Mutating a minibinder against dihydroneopterin aldolase

The target was dihydroneopterin aldolase from Pseudomonadota.

Target sequence: MAPDLARRIFIRDFRLQVSIGIHDFEKEGPQTVVVNVDLLLAPADKAHNDRIANVLNYDTVHDGITALAKSRHFNLQETLVDAIIDLCLAQPGVIEARVSTEKPDVYKDCRVGYEAVRRR

Starting binder sequence: GRLSIVELFERAEERAERFGVSESVETRFPALALTYAKADGDEELEEEAFENFRETVRGEVSEEILEEMRRFLREEVARR

Folding the sequences together gives this model.
Amino acid sequence: MAPDLARRIFIRDFRLQVSIGIHDFEKEGPQTVVVNVDLLLAPADKAHNDRIANVLNYDTVHDGITALAKSRHFNLQETLVDAIIDLCLAQPGVIEARVSTEKPDVYKDCRVGYEAVRRR
Amino acid sequence: GRLSIVELFERAEERAERFGVSESVETRFPALALTYAKADGDEELEEEAFENFRETVRGEVSEEILEEMRRFLREEVARR
Repeated sequence: MAPDLARRIFIRDFRLQVSIGIHDFEKEGPQTVVVNVDLLLAPADKAHNDRIANVLNYDTVHDGITALAKSRHFNLQETLVDAIIDLCLAQPGVIEARVSTEKPDVYKDCRVGYEAVRRR
Repeated sequence: GRLSIVELFERAEERAERFGVSESVETRFPALALTYAKADGDEELEEEAFENFRETVRGEVSEEILEEMRRFLREEVARR
């Protein structure tokens, strides 16, 4: 049986309101952040994958990220990205998480953000 | 009723502050709680998630605290 190393779960262009930034005015209200997630899944047979699906699916990731974003203030995009990666890698079957955040309204002519990849 | 994902995450964060562990471990614990809630009583998936967490925090958390974490997850988070 050949392993399926290419199976992934992804969330694209997930818009969130996040309390983020180091300045006092940033701590008074949320900002729009766009999140992208790409999760590499461990190879497994069908029976194991079916059991995992209740836990590891895009709803779990989406809802978890939503809860995380509401839970506290983040000083830096790096800290938010690391927290999302931690959440994703805590889920069974995830062996690598690529996560990015962008602040879409910083510049009119480009999008800026932070991305990290971490393997379990 | 059932706790929402947000309420569960908040409850897990509050409990994590009382384990006496590093901030890094505190921020990782609620994600494990989410896994337990979604596992819906599947002990094999719960154990898989817990062992992954144990390896991630190796050397940062005593066995006594790990057992307290497991007890909270089984008693306050997991469904039976």

Every structure and binding outcome here was computed, and none was measured.

Step 1. Placing F9E, K38G, D42M and E48L in the starting binder was predicted to be highly unfavorable to binding. Binder F9 had rested against target A67, L68 and S71, K38 against target V55 and T60, and D42 had paired with target R51. The variant had no reliable pose, but putting a charge against a largely nonpolar patch and glycine within a helix may both have hurt. The starting binder remained the working design.

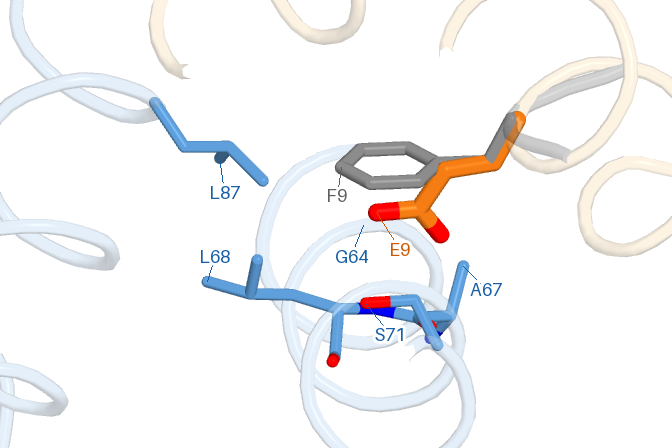
F9E laid onto the earlier pose near target A67, L68 and S71, with the old side chain gray, the new one orange and target residues blue. Dashes in these pictures mark polar contacts in a single prediction; some don't hold up in repeat predictions, and the text doesn't count them.

Step 2. Following T27N, T35L and K38Y, the target was expected to be bound less well than by the working design. Binder T35 had touched target V55 and P92 and hydrogen-bonded to target Q91. Leucine lacks threonine's hydroxyl, and tyrosine replaces a flexible, charged lysine with a ring, but without a dependable pose the cause stayed unclear. The mutations were dropped.

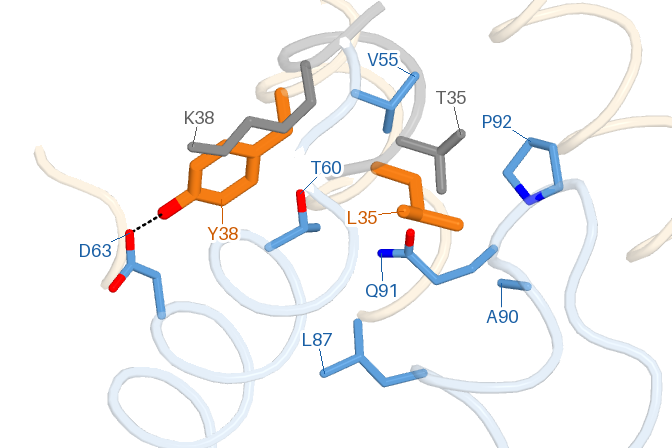
T35L and K38Y beside target V55, T60, Q91 and P92.

Step 3. The L45A, A49L and N52A variant, set against the working design, was a far weaker predicted binder and was discarded. Binder L45 had leaned on target R51 and I52, while N52 had hydrogen-bonded to target R120 and the L89 backbone. The new placement was uncertain, though alanines were plausibly too small to fill either role.

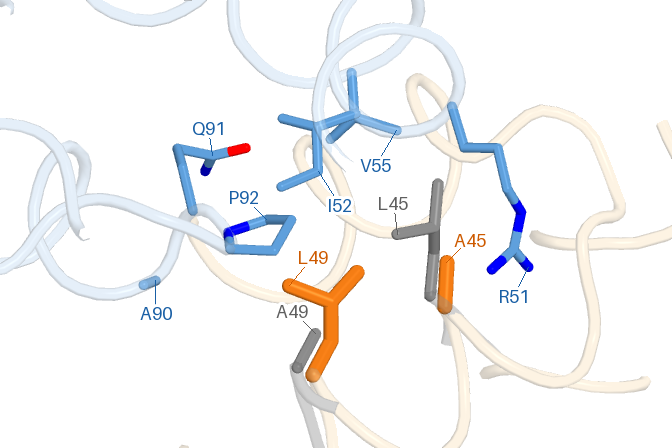
L45A and A49L laid onto the earlier pose near target R51, I52 and P92.

Step 4. The binder received E13N, L32K and E48D. The computed outcome was a steep decline, with no trustworthy pose. Binder E13 had formed a hydrogen bond to target S71 and a salt bridge to target R72, whereas L32 and E48 had only grazed the target. Neutral asparagine cannot make that salt bridge, which may have contributed. Nothing was kept.

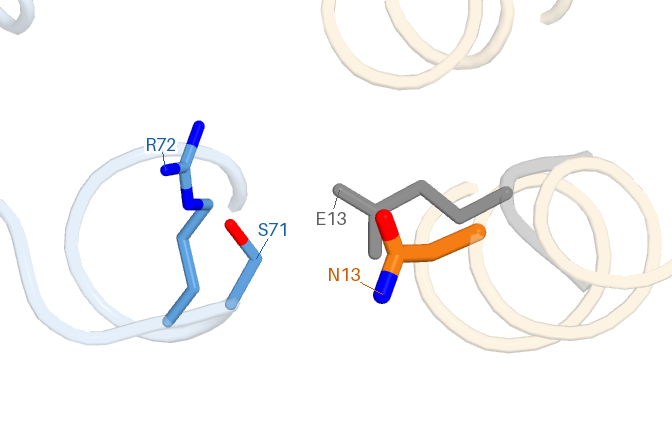
E13N beside target S71 and R72.

Step 5. For the V6E, R15Q and T35I variant, predicted binding improved greatly. Binder position 6 traded contact with target A67 for a salt bridge to target K70. Binder I35 gave up threonine's hydrogen bond but nestled against target V55, A90 and Q91, and position 15 stayed off the interface. Elsewhere, binder S24 and T27 gained hydrogen bonds to target D86 and R72, respectively. Charge pairing and nonpolar packing could each have helped. This became the working design.

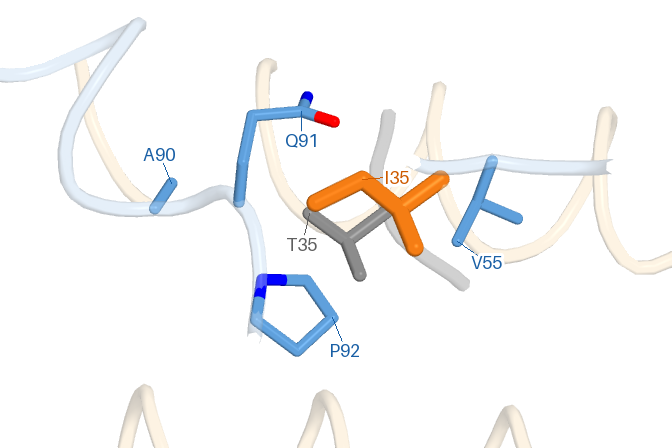
T35I among target V55, A90, Q91 and P92.

Step 6. Introducing E6R, E13T, L45F and E48D appeared, in the prediction, strongly unfavorable to binding. No credible pose emerged. Binder E6, E13 and E48 had paired with target K70, R72 and R51, respectively, so reversing the first charge, removing the second and shortening the third side chain probably spoiled the match to these basic residues. The working design stood.

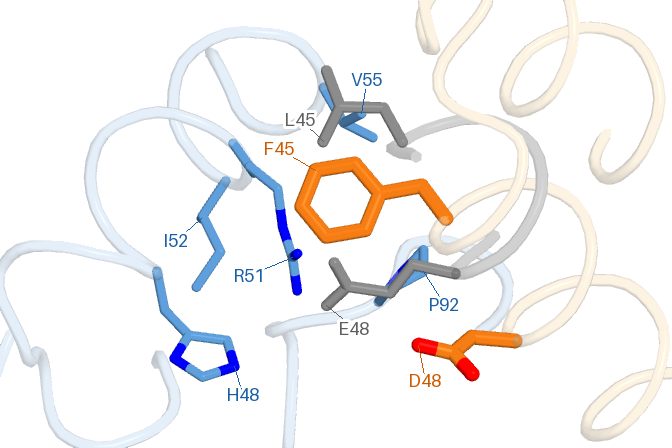
L45F and E48D near target H48, R51, I52 and V55.

Step 7. After E6Q, F9L, L45D and E48L, the target was predicted to be bound far more weakly, and the variant was rejected. Its pose was unresolved. The mutations removed the charged partners of target K70 and R51 and put aspartate where binder L45 had covered target I52 and V55, probably a poor setting for a carboxylate.

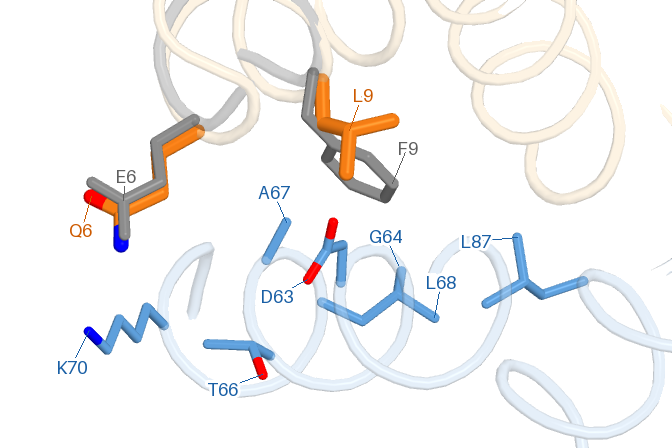
F9L and E6Q near target A67, L68 and K70.

Step 8. The T27A, R28Y and K38F variant was modelled as a much weaker binder than the working design. Both rings found contacts, Y28 with target D86 and A90, and F38 with target T60 and D63. However, the salt bridges to target D86 and D63 vanished, and binder A27 lost threonine's packing and its hydrogen bond to target R72. Aromatic contact apparently did not compensate, and the set was abandoned.

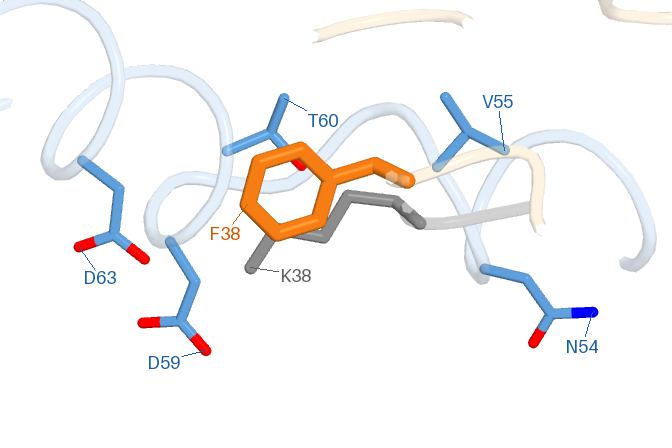
K38F beside target V55, T60 and D63.

Step 9. The mutations S24K, T27V, E48M and N52T were made, and the predicted result was a decline. Binder V27 kept threonine's packing against target A83, D86 and L87, but had no hydroxyl for target R72. The other mutated positions lost hydrogen bonds too, including those to target D86, H48 and R120. Together these polar losses offered a likely explanation. The working design was unchanged.

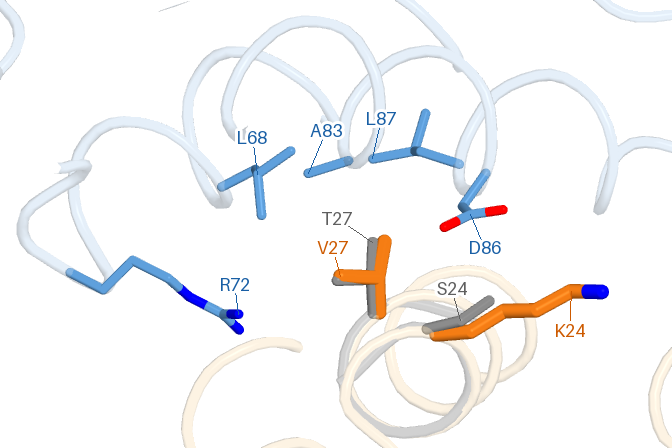
T27V and S24K near target R72, A83, D86 and L87.

Step 10. Adding F9L, A49W and N52K was computed to be very unfavorable to binding, so none was retained. Binder A49 had sat against target P92, where tryptophan may not have fitted, and lysine brought a positive charge to a position facing target R120. Both explanations were tentative, since the variant could not be placed reliably.

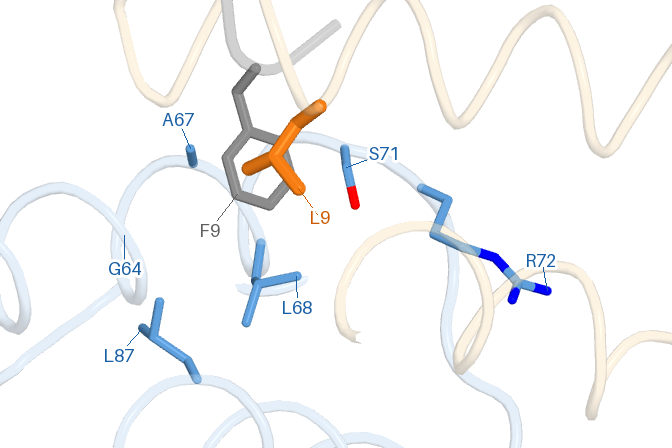
F9L beside target A67, L68 and S71.

Step 11. With E13I, R28K and E44D, the target was expected to be held far less tightly. Binder K28 preserved the salt bridge to target D86, but I13 merely brushed target S71 and no longer paired with target R72, while the shorter D44 lost touch with target R51. Binder T27 also lost its hydrogen bond to target R72, suggesting that leaving this arginine without its partners was costly. The variant was set aside.

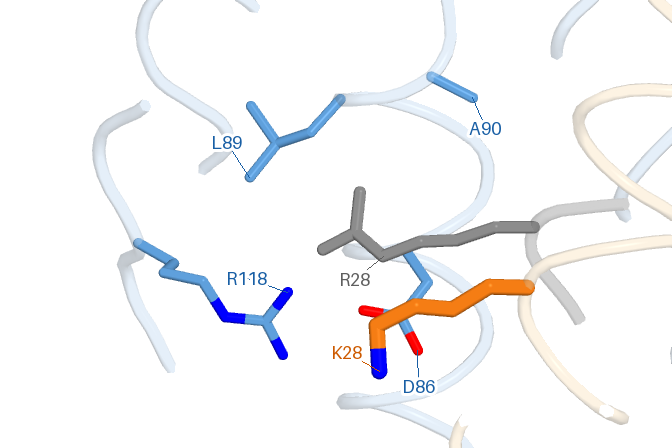
R28K near target D86 and R118.

Step 12. The G1S, R28A, T56L and F72W variant, compared with the working design, was a stronger predicted binder. Binder L56 settled against target L89 and A90, a nonpolar surface that threonine had not engaged. Binder A28 surrendered the salt bridge to target D86 but also removed a positive charge near target R118. Positions 1 and 72 of the binder made no lasting target contact. Better packing and less repulsion were both plausible causes, and all four mutations entered the working design.

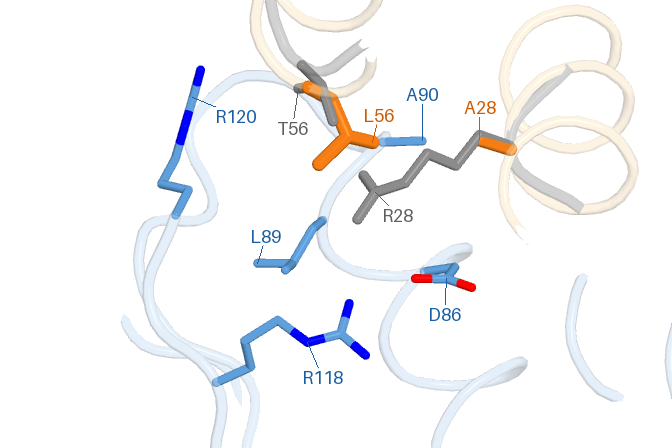
R28A and T56L near target D86, L89, A90 and R118.

Step 13. The binder was given E26A, E48A and N52Q. The modelled outcome was a large decline. Binder A48 lost glutamate's hydrogen bond to target H48 and its contact with target P92. The longer Q52 still bonded to the target backbone, but no longer hydrogen-bonded to target R120. Either loss could have mattered, and the mutations were not carried forward.

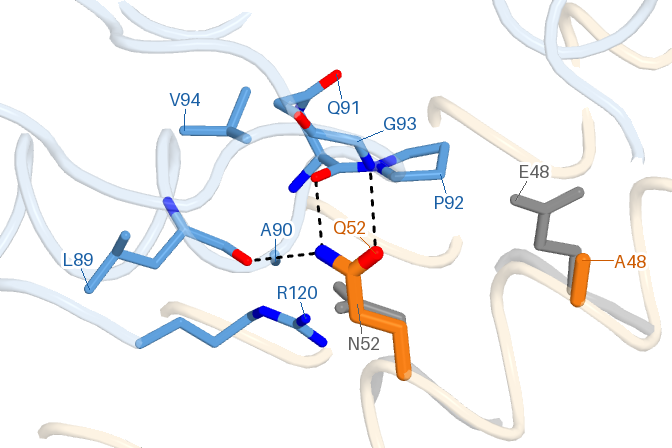
N52Q and E48A near target L89, Q91, P92 and R120.

Step 14. For the A12R, S24E, T27I and K38R variant, computed binding deteriorated sharply. Binder R38 kept the salt bridge to target D63, and R12 gained a hydrogen bond to target S71, though close to the like charge of target R72. Binder positions 24 and 27 lost their hydrogen bonds to target D86 and R72, and E6 parted from target K70. The losses seemingly outweighed the gains, so the working design stayed.

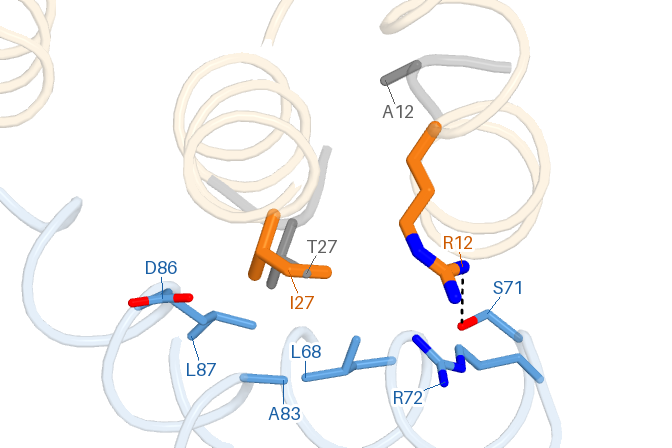
T27I and A12R near target S71, R72, A83 and D86.

Step 15. Putting E6Y, E13S and I35E into the working design was predicted to harm binding severely. The binder lost the acids that had paired with target K70 and R72, and gained one where I35 had met target V55, Q91 and P92. Burying a charge there would probably be expensive, although no convincing pose was available to show it. The set was dropped.

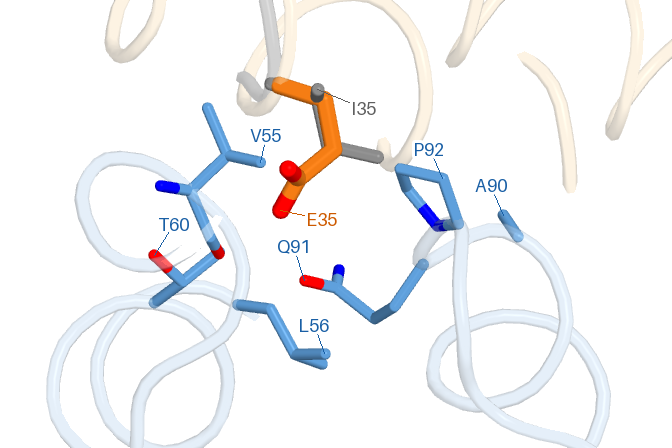
I35E laid onto the earlier pose near target V55, Q91 and P92.

Step 16. Following F9I, E26D and L56R, the target was expected to be bound more weakly. Binder I9 still touched target A67 and L68 but no longer reached target S71. Binder R56 exchanged packing against target L89 and A90 for a salt bridge to target D86, while approaching the positive target R118. Repulsion and lost packing may have cancelled the benefit of the new pair. None of these was adopted.

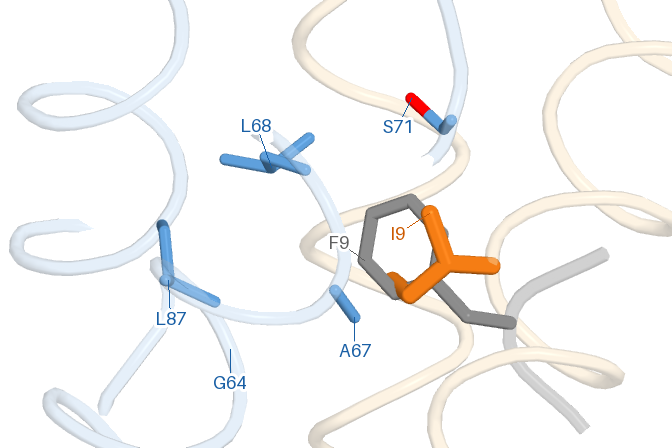
F9I beside target A67, L68 and S71.

Step 17. The A31L, I35F and K38T variant was a far weaker predicted binder than the working design, which was retained. Binder L31 and F35 kept their target neighbors, but T38 lost the salt bridge to target D63. The pose also shifted, separating binder I5 and E6 from target D63 and K70. The added bulk on the second helix may have levered the first helix away.

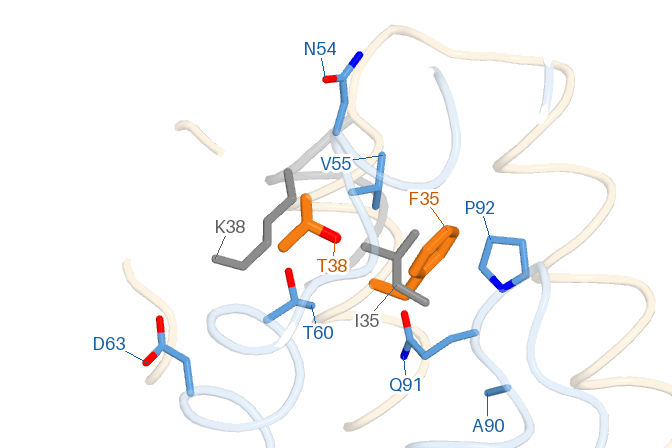
I35F and K38T near target V55, T60, D63 and P92.

Step 18. The mutations E23T, I35A and N52S were introduced, and the predicted outcome was an improvement. Binder T23 lost a salt bridge to target R72 and A35 only skimmed the surface, while S52 kept contact with target P92 and hydrogen bonding to target R120. Elsewhere, binder F9 reached target L87, K38 reached target V55, and the A31 backbone bonded to target Q91. Smaller side chains perhaps let the helices seat more closely. This became the working design.

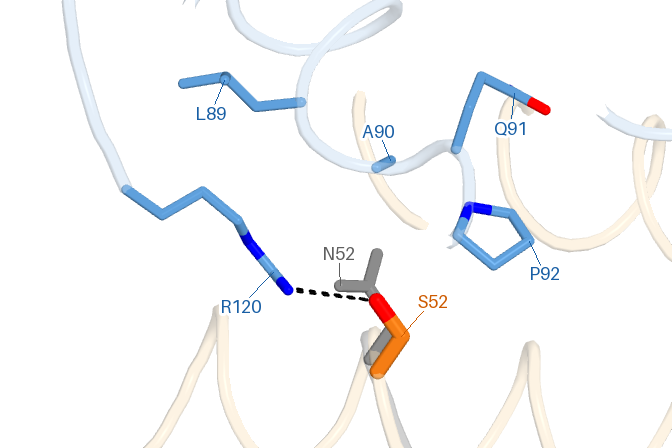
N52S near target L89, P92 and R120.

Step 19. For the S24Q, S52R and L56E variant, modelled binding worsened greatly. Binder Q24 lost the hydrogen bond to target D86. Binder R52 lay near target R120, and E56, having lost leucine's packing, lay near target D86. Each new charge thus faced its own kind, a likely source of repulsion, and the variant was discarded.

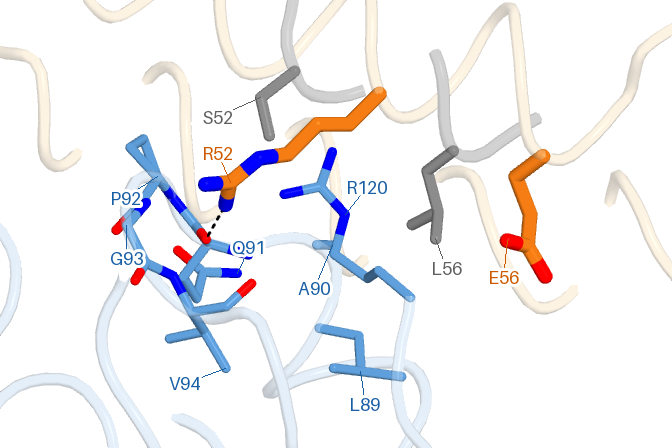
S52R and L56E near target L89, Q91, P92 and R120.

The best design came from step 18 and was predicted to bind far better than the start, with a confidently modelled interface. It carried G1S, V6E, R15Q, E23T, R28A, T35A, N52S, T56L and F72W.

Final binder sequence: SRLSIEELFERAEEQAERFGVSTSVETAFPALALAYAKADGDEELEEEAFESFRELVRGEVSEEILEEMRRWLREEVARR

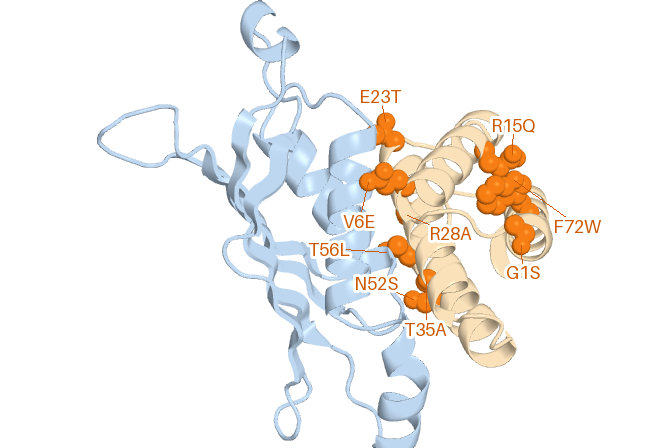
The final complex, with the target pale blue, the binder pale orange and side chains that differ from the start as orange spheres.

Because mutations always came in groups, the target's preferences at single positions remained inferences. The predictions favored complementary charges: glutamates at binder positions 6, 13 and 48 for target K70, R72 and R51, and lysine at 38 for target D63. They also favored nonpolar packing, with binder F9 on target A67, L68 and L87, binder L45 on target I52, and binder L56 on target L89 and A90. Short hydroxyl side chains suited binder positions 24, 27 and 52, where they hydrogen-bonded to target D86, R72 and R120, respectively. Alanine served at binder positions 28 and 31, and either alanine or isoleucine at 35.

The predictions disfavored variants that put charges at binder positions 9, 35, 45 or 56, placed like charges near target R72, D86, R118 or R120, or added bulky rings at binder positions 35, 38, 45 or 49. They favored keeping the existing polar contacts and a close fit over gaining an isolated new contact at their expense.